The target is a Cro/Cl family transcriptional regulator from Snodgrassella.

Target sequence: MELKSYLSQERGRSTNMARALNTSPGFITMIANGRKAVPPQKAVAIEQYTNGLVTRKDLRPLDYAKFWPELAD

Starting antibody Fv, with its heavy and light chains each numbered sequentially: VH: EVQLVQSGAEVKKPGSSVKVSCKASGYIFNYYNLSWVRQAPGQGLEWMGEIVILFGWTYYAQKFQGRVTITADESTSTAYMELSSLRSEDTAVYYCARVSLSGGETLEYWGQGTLVTVSS VL: NFMLTQPHSVSESPGKTVTISCTRSSGSIGSSFVQWYQQRPGSAPTTVIYRNTNRPSGVPDRFSGSIDSSSNSASLTISGLKTEDEADYYCQSRDYSKRVFVFGGGTKLTVL

In silico complex, binder last:
């Protein structure tokens, strides 16, 4: 699912994710709204944090295969 | 190339513990979760638990809750599975396997397996 | 947790087609992806199908996976059977809410 959809399902998800990733809730909101690109390393962390509900492909749909060729179809 | 190399076979007495190691190479260790799966002689695959290495989170099958401990050492790219209070029913081949969350939660690379024999 | 039920054994002749079923006991089969593993005696399992229908590189196209919502099951189909296909086959899925994996009981495929 999209990061924005994941974050909207429960109150406090942005804050909890930011804490786990050692970043700010503002940064999480910016990447969820498409205002900043998701760094490749953060994409891996979000994927693991969400247990695969939000994947690296969901976070970088146009270029995930460039960073992770093993994920290319 | 991705490799998972496990520690050698062990013979244990009932009531003791075993700690099996799984050394990973060929990829960034904390980019993937690791699962542990066992197989008793002539039996099917049985999932034991998983570690989310990046966060240090562990999840265990209910059957093993309280007896199994999974850990990881990022400095050596090595995961460990410790099973305590061993019984004869714990005689099995123990596998570590790399999890791909983007691959639909696939166990895509497997270690060679470690035979643990529990006998009196 | 849910269970995945497979037939204990199936057999078929070389060149023929076999289908191995994997039935989910509760919740929808479509709520999570199904993987299939092949295991030959004395070896670790290898993936033959992931995400319901996809083949890893190096897996022959005679291996195919499918999902049937009406029977709440997944299937592995092997066409053009070869003697090298004789192995145990396991389906696997995941319970996302509990972060646990579930394996089917396994199916022994004999190629006569």
């Amino acid at each position: 699912m999209e990061l924005k959809s994941y974050l909207s399902q429960e109150r406090g998800r942005s804050t909890n994710m930011a804490r786990a990733l050692n970043t700010s809730p503002g940064f999480i909101t910016m990447i969820a709204n498409g205002r900043k690109a998701v760094p490749p390393q953060k994409a891996v962390a979000i994927e693991q944090y969400t247990n695969g509900l939000v994947t690296r492909k969901d976070l970088r749909p146009l270029d995930y295969a460039k960073f992770w060729p093993e994920l290319a179809d | 190339e991705v490799q998972l190399v496990q520690s050698g076979a062990e013979v244990k007495k009932p009531g003791s513990s075993v700690k099996v190691s799984c050394k990973a190479s060929g990829y960034i260790f904390n980019y993937y979760n690791l699962s542990w799966v066992r197989q008793a002689p002539g039996q099917g695959l049985e999932w034991m638990g998983e570690i989310v290495i990046l966060f240090g989170w562990t999840y265990y099958a209910q059957k093993f809750q309280g007896r199994v401990t999974i850990t990881a050492d990022e400095s050596t790219s090595t995961a460990y599975m410790e099973l305590s209070s061993l019984r004869s029913e714990d005689t099995a081949v123990y596998y570590c396997a790399r999890v791909s969350l983007s691959g639909g939660e696939t166990l895509e690379y497997w270690g060679q397996g470690t035979l643990v024999t529990v006998s009196s | 947790n849910f269970m995945l039920t497979q037939p204990h054994s199936v057999s078929e002749s070389p060149g023929k087609t076999v289908t191995i079923s994997c039935t989910r006991s509760s919740g929808s089969i479509g709520s999570s992806f199904v993987q299939w593993y092949q295991q030959r005696p004395g070896s670790a399992p290898t993936t033959v199908i992931y995400r319901n229908t996809n083949r890893p590189s190096g897996v022959p196209d005679r291996f195919s996976g499918s999902i049937d919502s009406s029977s709440n099951s997944a299937s592995l189909t092997i066409s053009g059977l070869k003697t090298e296909d004789e192995a145990d086959y396991y389906c696997q899925s995941r319970d996302y809410s509990k972060r646990v994996f579930v394996f089917g009981g396994g199916t022994k495929l004999t190629v006569l």

Every structure and outcome here is a computer prediction, not a laboratory measurement.

## Variant 1: heavy position 33

Heavy Asn33, in CDR-H1, only grazes target Gln48. How does p.Asn33Pro compare with the starting design?

It probably outperforms the start, and it becomes the working design. Proline touches Gln48 just as lightly, and heavy Leu101 loses its contact with target Asn51. The contacts don't explain the gain, though proline's ring may hold the loop in a useful shape.

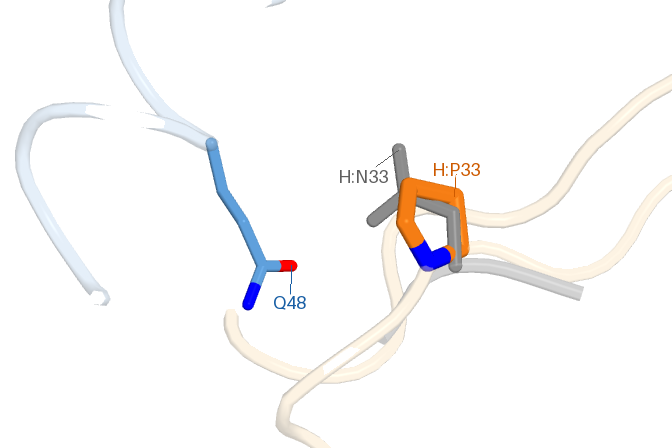
Heavy p.Asn33Pro beside target Gln48, with the old side chain gray, the new one orange and the target blue. Throughout, dashed lines are the polar contacts of just the one model drawn; the text goes by what most predictions agree on, which may be fewer bonds.

## Variant 2: heavy positions 30 and 31

The backbones of heavy Asn30 and Tyr31 hydrogen-bond to target Gln48, and Tyr31 rests against target Val44. Should p.Asn30Leu with p.Tyr31Ile raise affinity, lower it or leave it alone?

Predicted affinity falls sharply, and the pair is dropped. The binder can no longer be placed reliably. These hydrophobic replacements may disturb the backbone that meets Gln48, but their effects can't be separated.

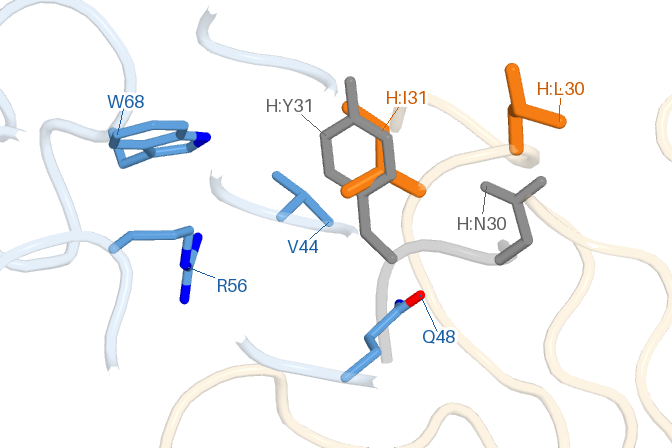
Heavy p.Asn30Leu and p.Tyr31Ile with target Val44, Gln48, Arg56 and Trp68.

## Variant 3: heavy position 54

Heavy Leu54, in CDR-H2, lies against Ala45 and Gln48 on a target helix. Is p.Leu54Ser predicted to make a better binder?

No, it is predicted to be far worse, so leucine stays. No dependable binding arrangement emerges. Small, polar serine probably cannot cover the helix surface that leucine's branched hydrocarbon buries.

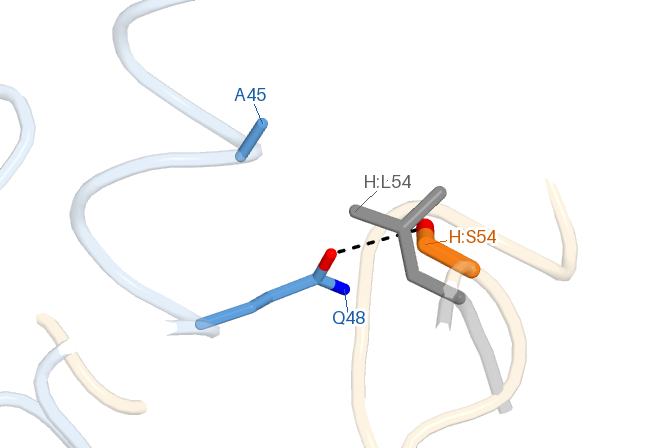
Heavy p.Leu54Ser with target Ala45 and Gln48.

## Variant 4: heavy position 31

Heavy Tyr31 contacts target Val44 and bonds through its backbone to target Gln48. How does p.Tyr31Asn fare against the working design?

It probably matches the working design and is not adopted. Asparagine keeps both interactions, which suggests that the aromatic ring is dispensable. A backbone hydrogen bond can survive a new side chain as long as the loop keeps its shape.

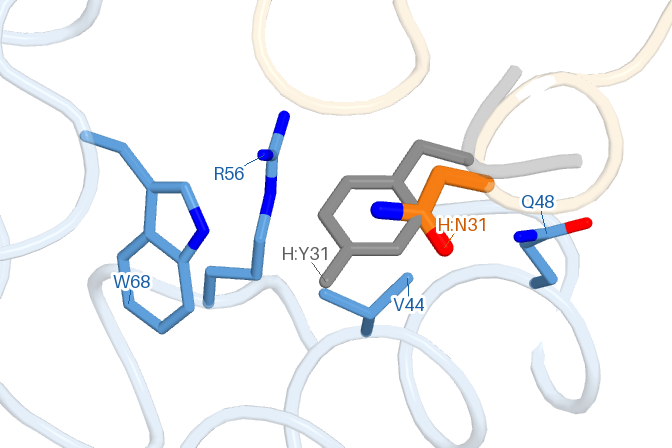
Heavy p.Tyr31Asn with target Val44, Gln48, Arg56 and Trp68.

## Variant 5: heavy position 99

Heavy Val99, in CDR-H3, makes no consistent contact with the target. Is p.Val99Ile affinity-enhancing, affinity-reducing or neutral?

It is predicted to be neutral, and valine remains. Isoleucine doesn't engage the target either. One extra carbon on a similar branched side chain seems to matter little here.

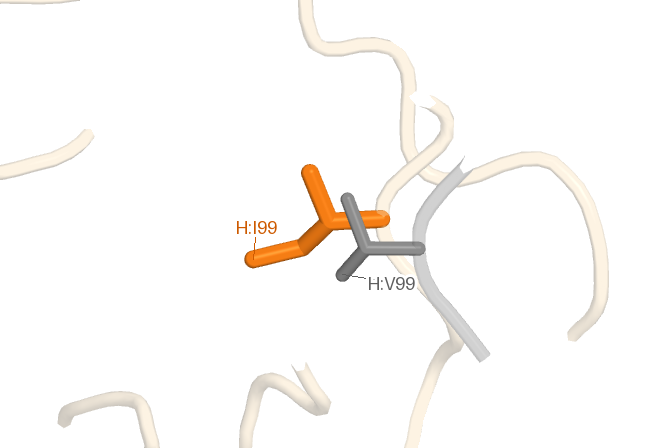
Heavy p.Val99Ile, with no target residue near enough to draw.

## Variant 6: heavy position 54 again

The edit p.Leu54Gly removes the side chain that heavy Leu54 sets against target Ala45 and Gln48. Is this variant expected to bind better?

No, it is expected to bind far worse and is discarded. As with serine, the binder's placement becomes uncertain. Glycine may also loosen the loop, but the simplest reading of both variants is that this spot needs hydrophobic bulk.

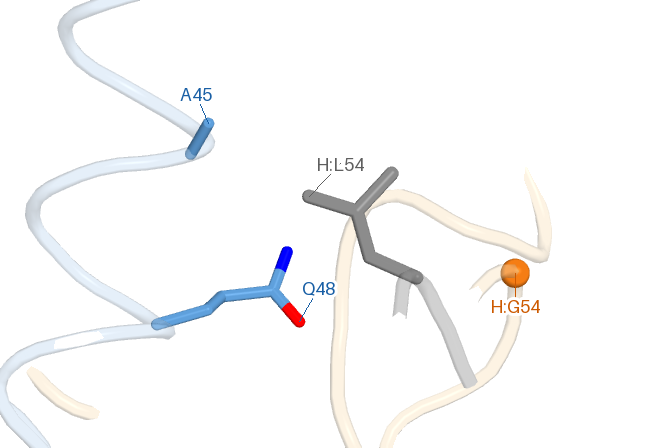
Heavy p.Leu54Gly, overlaid on the working design's pose, with target Ala45 and Gln48.

## Variant 7: heavy position 55

Heavy Phe55 nestles among target Ala20, Leu21, Ala45, Gln48 and Tyr49, all in helices. What does p.Phe55Asn do to the binder?

It probably underperforms the working design by a wide margin, so phenylalanine is kept. There is no trustworthy complex to inspect. The patch is largely nonpolar, and a short amide is likely a poor substitute for a broad ring that shields it from water.

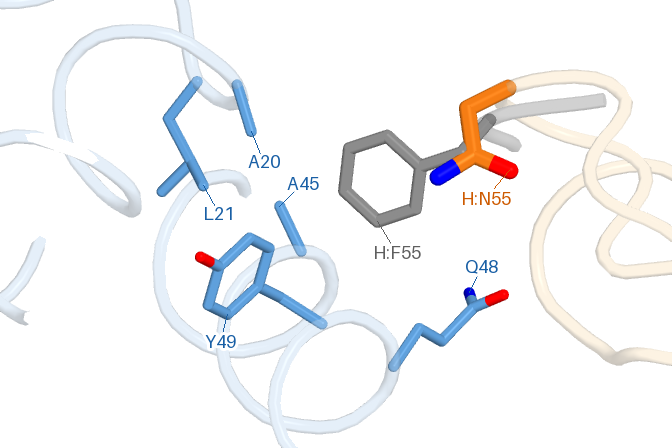
Heavy p.Phe55Asn, overlaid on the working design's pose, with target Ala20, Leu21, Ala45, Gln48 and Tyr49.

## Variant 8: heavy position 105

Heavy Glu105, in CDR-H3, brushes Asn51 and Gly52 in a target loop. Does p.Glu105Pro enhance affinity, reduce it or make no difference?

It enhances predicted affinity and joins heavy Pro33 in the working design. The new proline has no lasting target contact. Nearby, heavy Ser102 gives up a hydrogen bond to target Glu47 and settles against target Thr55. The benefit may come from stiffening CDR-H3 or from removing a charge at the edge of the interface.

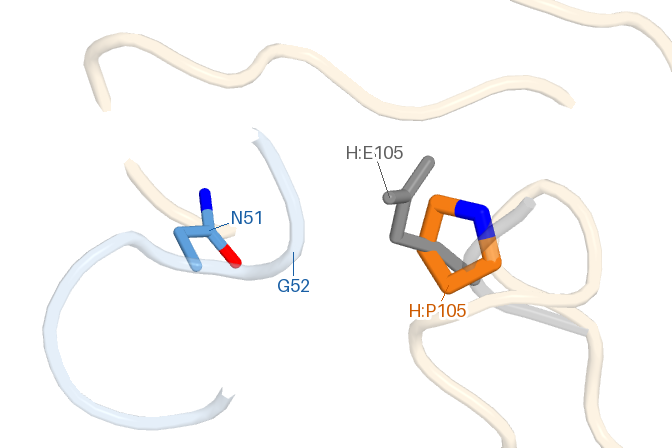
Heavy p.Glu105Pro with target Asn51 and Gly52.

## Variant 9: heavy position 33 again

Heavy Pro33 makes only glancing contact with target Gln48. Is p.Pro33Ser predicted to improve binding?

No, binding is predicted to be worse, and proline stays. Serine also skims Gln48, but the backbone of heavy Asn30 loses its hydrogen bond to that residue. This fits the idea that proline helps by organizing CDR-H1.

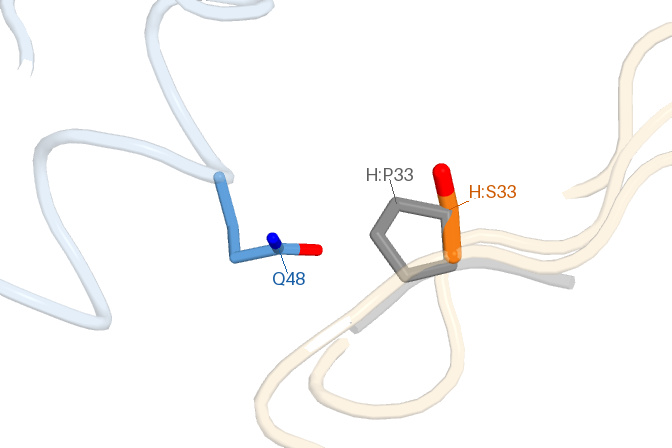
Heavy p.Pro33Ser with target Gln48.

## Variant 10: heavy position 102

Heavy Ser102 now sits against target Thr55. How does p.Ser102Leu measure up?

It probably underperforms the working design and is set aside. Leucine keeps Thr55 and reaches target Lys57 and Leu71, while heavy Val52 gains packing against target Gln48. The added contacts don't account for the decline. Perhaps a bulky, greasy side chain is awkward beside polar Thr55 and charged Lys57.

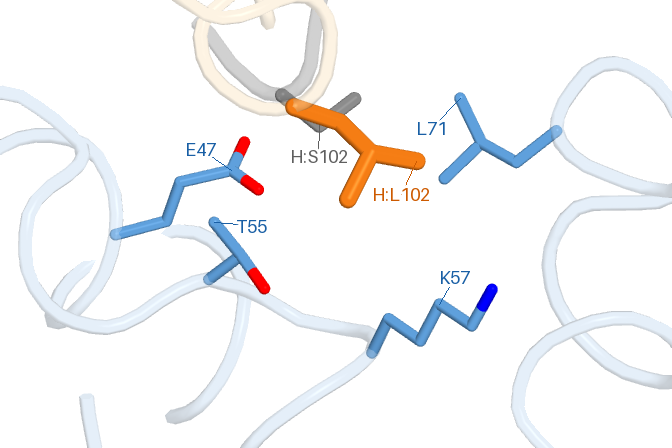
Heavy p.Ser102Leu with target Glu47, Thr55, Lys57 and Leu71.

## Variant 11: heavy 52 and light 99

Heavy Val52 lightly touches target Gln48. Light Arg99, in CDR-L3, hydrogen-bonds to the target backbone at Gln48 and Tyr49 and leans on Asn51. Do heavy p.Val52Gln and light p.Arg99Leu together raise, lower or preserve affinity?

They lower predicted affinity, and neither is kept. Heavy Gln52 packs against Gln48 and bonds to its backbone. Light Leu99 still meets Asn51, but its side chain cannot form arginine's hydrogen bonds, and light Arg94 loses its own bond to Asn51. The light-chain losses may outweigh the new bond, though neither edit is tested alone.

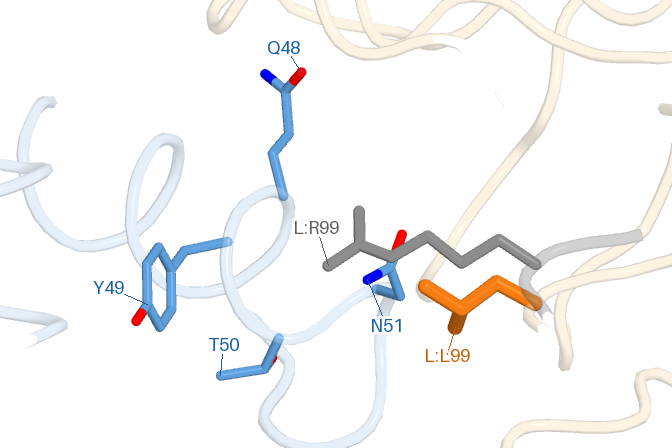
Light p.Arg99Leu with target Gln48, Tyr49, Thr50 and Asn51.

## Variant 12: heavy 31 and light 99

Heavy Tyr31 meets target Val44 and Gln48, while light Arg99 engages target Gln48, Tyr49 and Asn51. Is heavy p.Tyr31Arg with light p.Arg99Met predicted to give the better binder?

No, it is predicted to be worse, and the working design stands. Heavy Arg31 keeps the backbone bond to Gln48 but lies near target Arg56, another positive charge. Light Met99 rests on Tyr49 without arginine's hydrogen bonds.

The whole binder shifts. Heavy Val52, Phe55 and Trp57 gain contact with target Gln48, Val44 and Ala20, respectively. Heavy Asn30 and Tyr32 lose their bonds to target Gln48 and Glu70, and heavy Leu54 leaves target Ala45. Charge repulsion and lost hydrogen bonds could both contribute.

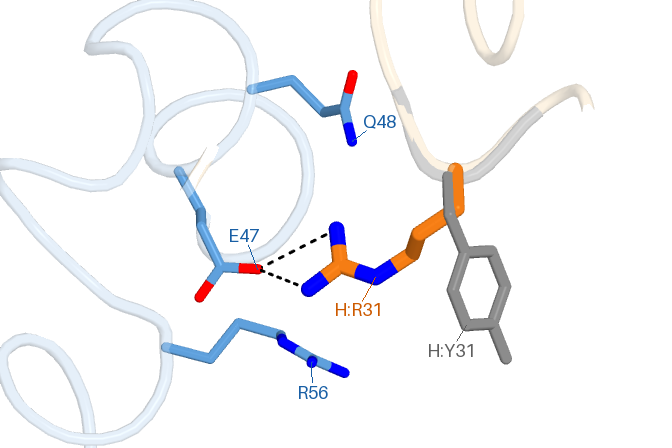
Heavy p.Tyr31Arg with target Glu47, Gln48 and Arg56, the earlier binder overlaid on the variant's pose.

## Variant 13: heavy position 31 revisited

With heavy Pro105 in place, heavy Tyr31 still touches target Val44 and bonds to target Gln48. How does p.Tyr31Asn compare in this setting?

Again it probably matches the working design, which keeps tyrosine. Asparagine preserves both interactions, and heavy Val52 picks up packing against Gln48 with no evident benefit. The ring once more looks optional.

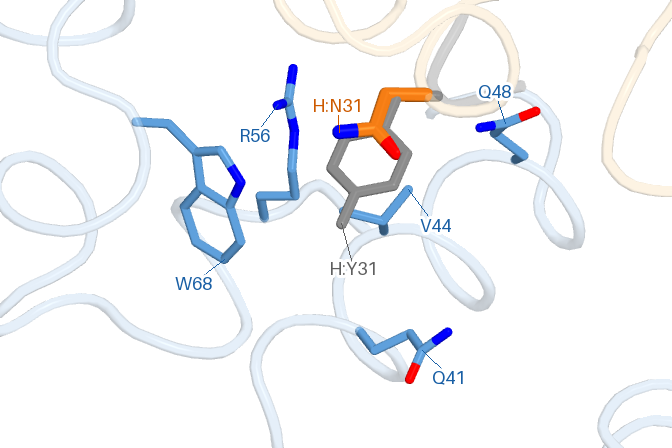
Heavy p.Tyr31Asn with target Gln41, Val44, Gln48, Arg56 and Trp68.

## Variant 14: heavy 31 and light 99 again

Heavy p.Tyr31Gln changes the residue facing target Val44 and Gln48, and light p.Arg99Tyr replaces the one bonded to the target backbone at Gln48 and Tyr49. Is the pair affinity-enhancing, affinity-reducing or neutral?

It is predicted to reduce affinity and is not carried forward. Heavy Gln31 retains tyrosine's interactions. Light Tyr99 and Arg94 both press against target Asn51, but the bonds from light position 99 are gone. That loss is the likelier cause, although the pairing prevents a firm verdict.

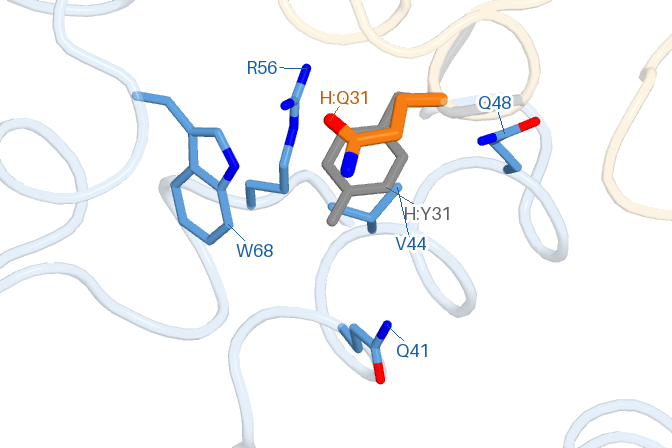
Heavy p.Tyr31Gln with target Gln41, Val44, Gln48, Arg56 and Trp68.

## Variant 15: heavy positions 100 and 103

Neither heavy Ser100 nor heavy Gly103, both in CDR-H3, touches the target consistently. Is p.Ser100Phe with p.Gly103Arg predicted to bind better?

Yes, it is predicted to bind better, and both edits enter the working design. Phe100 settles against target Leu71, while Arg103 just reaches target Glu70 and Asp73. A new hydrophobic contact and a loose attraction between opposite charges are both plausible, so the credit belongs to the pair.

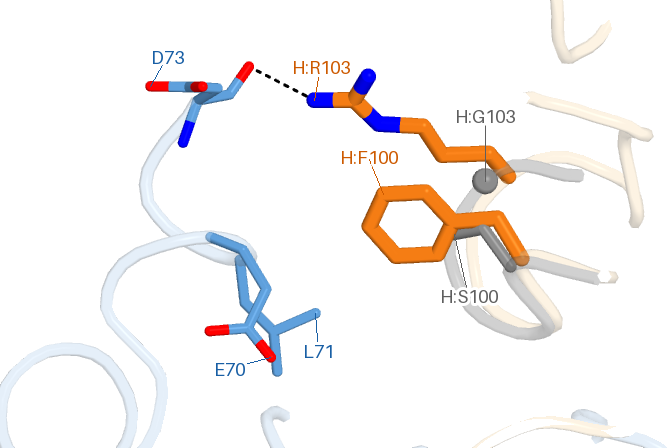
Heavy p.Ser100Phe and p.Gly103Arg with target Glu70, Leu71 and Asp73.

## Variant 16: heavy position 33 revisited

Heavy Pro33 still only skims target Gln48. How does p.Pro33Asn, which restores the starting residue, perform now that CDR-H3 has changed?

It probably underperforms the working design, so proline is retained. Asparagine makes the same faint contact, and the backbone of heavy Tyr31 even gains a bond to target Arg56. Loop shape remains a likelier explanation than direct contact.

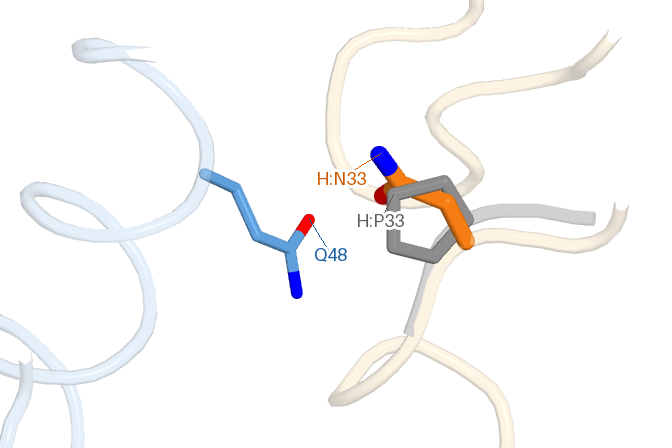
Heavy p.Pro33Asn with target Gln48.

## Variant 17: heavy positions 30 and 31 again

Heavy Asn30 and Tyr31 hold target Gln48 through their backbones, with Tyr31 also against target Val44. Should p.Asn30Gln with p.Tyr31Leu strengthen binding, weaken it or leave it unchanged?

The pair is predicted to weaken binding and is left out. The backbone bonds and the Val44 contact all survive, so the contacts offer no explanation. Like variant 2, this one replaces Asn30 and puts an aliphatic residue at position 31, and either change could be responsible.

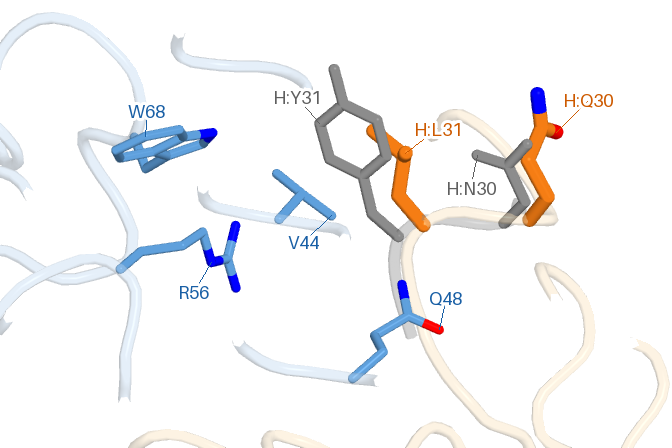
Heavy p.Asn30Gln and p.Tyr31Leu with target Val44, Gln48, Arg56 and Trp68.

## What this target wants

The best design overall is variant 15, which carries heavy p.Asn33Pro, p.Ser100Phe, p.Gly103Arg and p.Glu105Pro. It is predicted to bind far better than the start, and its interface is modelled with confidence.

Its sequence: VH: EVQLVQSGAEVKKPGSSVKVSCKASGYIFNYYPLSWVRQAPGQGLEWMGEIVILFGWTYYAQKFQGRVTITADESTSTAYMELSSLRSEDTAVYYCARVFLSRGPTLEYWGQGTLVTVSS VL: NFMLTQPHSVSESPGKTVTISCTRSSGSIGSSFVQWYQQRPGSAPTTVIYRNTNRPSGVPDRFSGSIDSSSNSASLTISGLKTEDEADYYCQSRDYSKRVFVFGGGTKLTVL

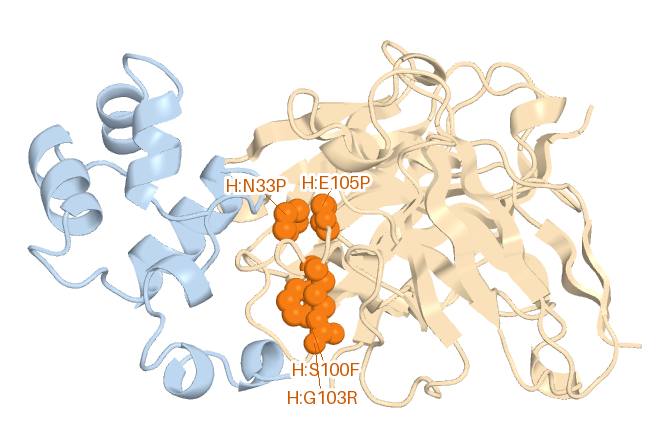
The final complex, with the target pale blue, the binder pale orange and the side chains that differ from the start as orange spheres.

The predictions favor large hydrophobic side chains at heavy 54 and 55, where leucine and phenylalanine cover the helical patch around target Ala45 and Gln48. Heavy Val52 and Trp57 flank them, against target Gln48 and Tyr49.

Around this core, they favor hydrogen bonds. The backbones of heavy Asn30 and Tyr31 meet target Gln48, heavy Tyr32 meets target Glu70, and light Arg94 and the backbone of light Tyr96 meet target Asn51. Light Arg99 bonds to the target backbone and looks worth keeping, though it is only ever replaced alongside another edit. Heavy position 31 accepts asparagine as readily as tyrosine.

Proline is favored at heavy 33 and 105, probably for loop shape. In CDR-H3, heavy Leu101 covers target Glu47, Gln48 and Gly52, serine is preferred to leucine at heavy 102, and heavy Phe100 with Arg103 suits target Leu71 and its acidic neighbors.

The predictions argue most strongly against small or polar residues at heavy 54 and 55. They also discourage replacing heavy Asn30 while making position 31 aliphatic and, more tentatively, placing a positive charge beside target Arg56.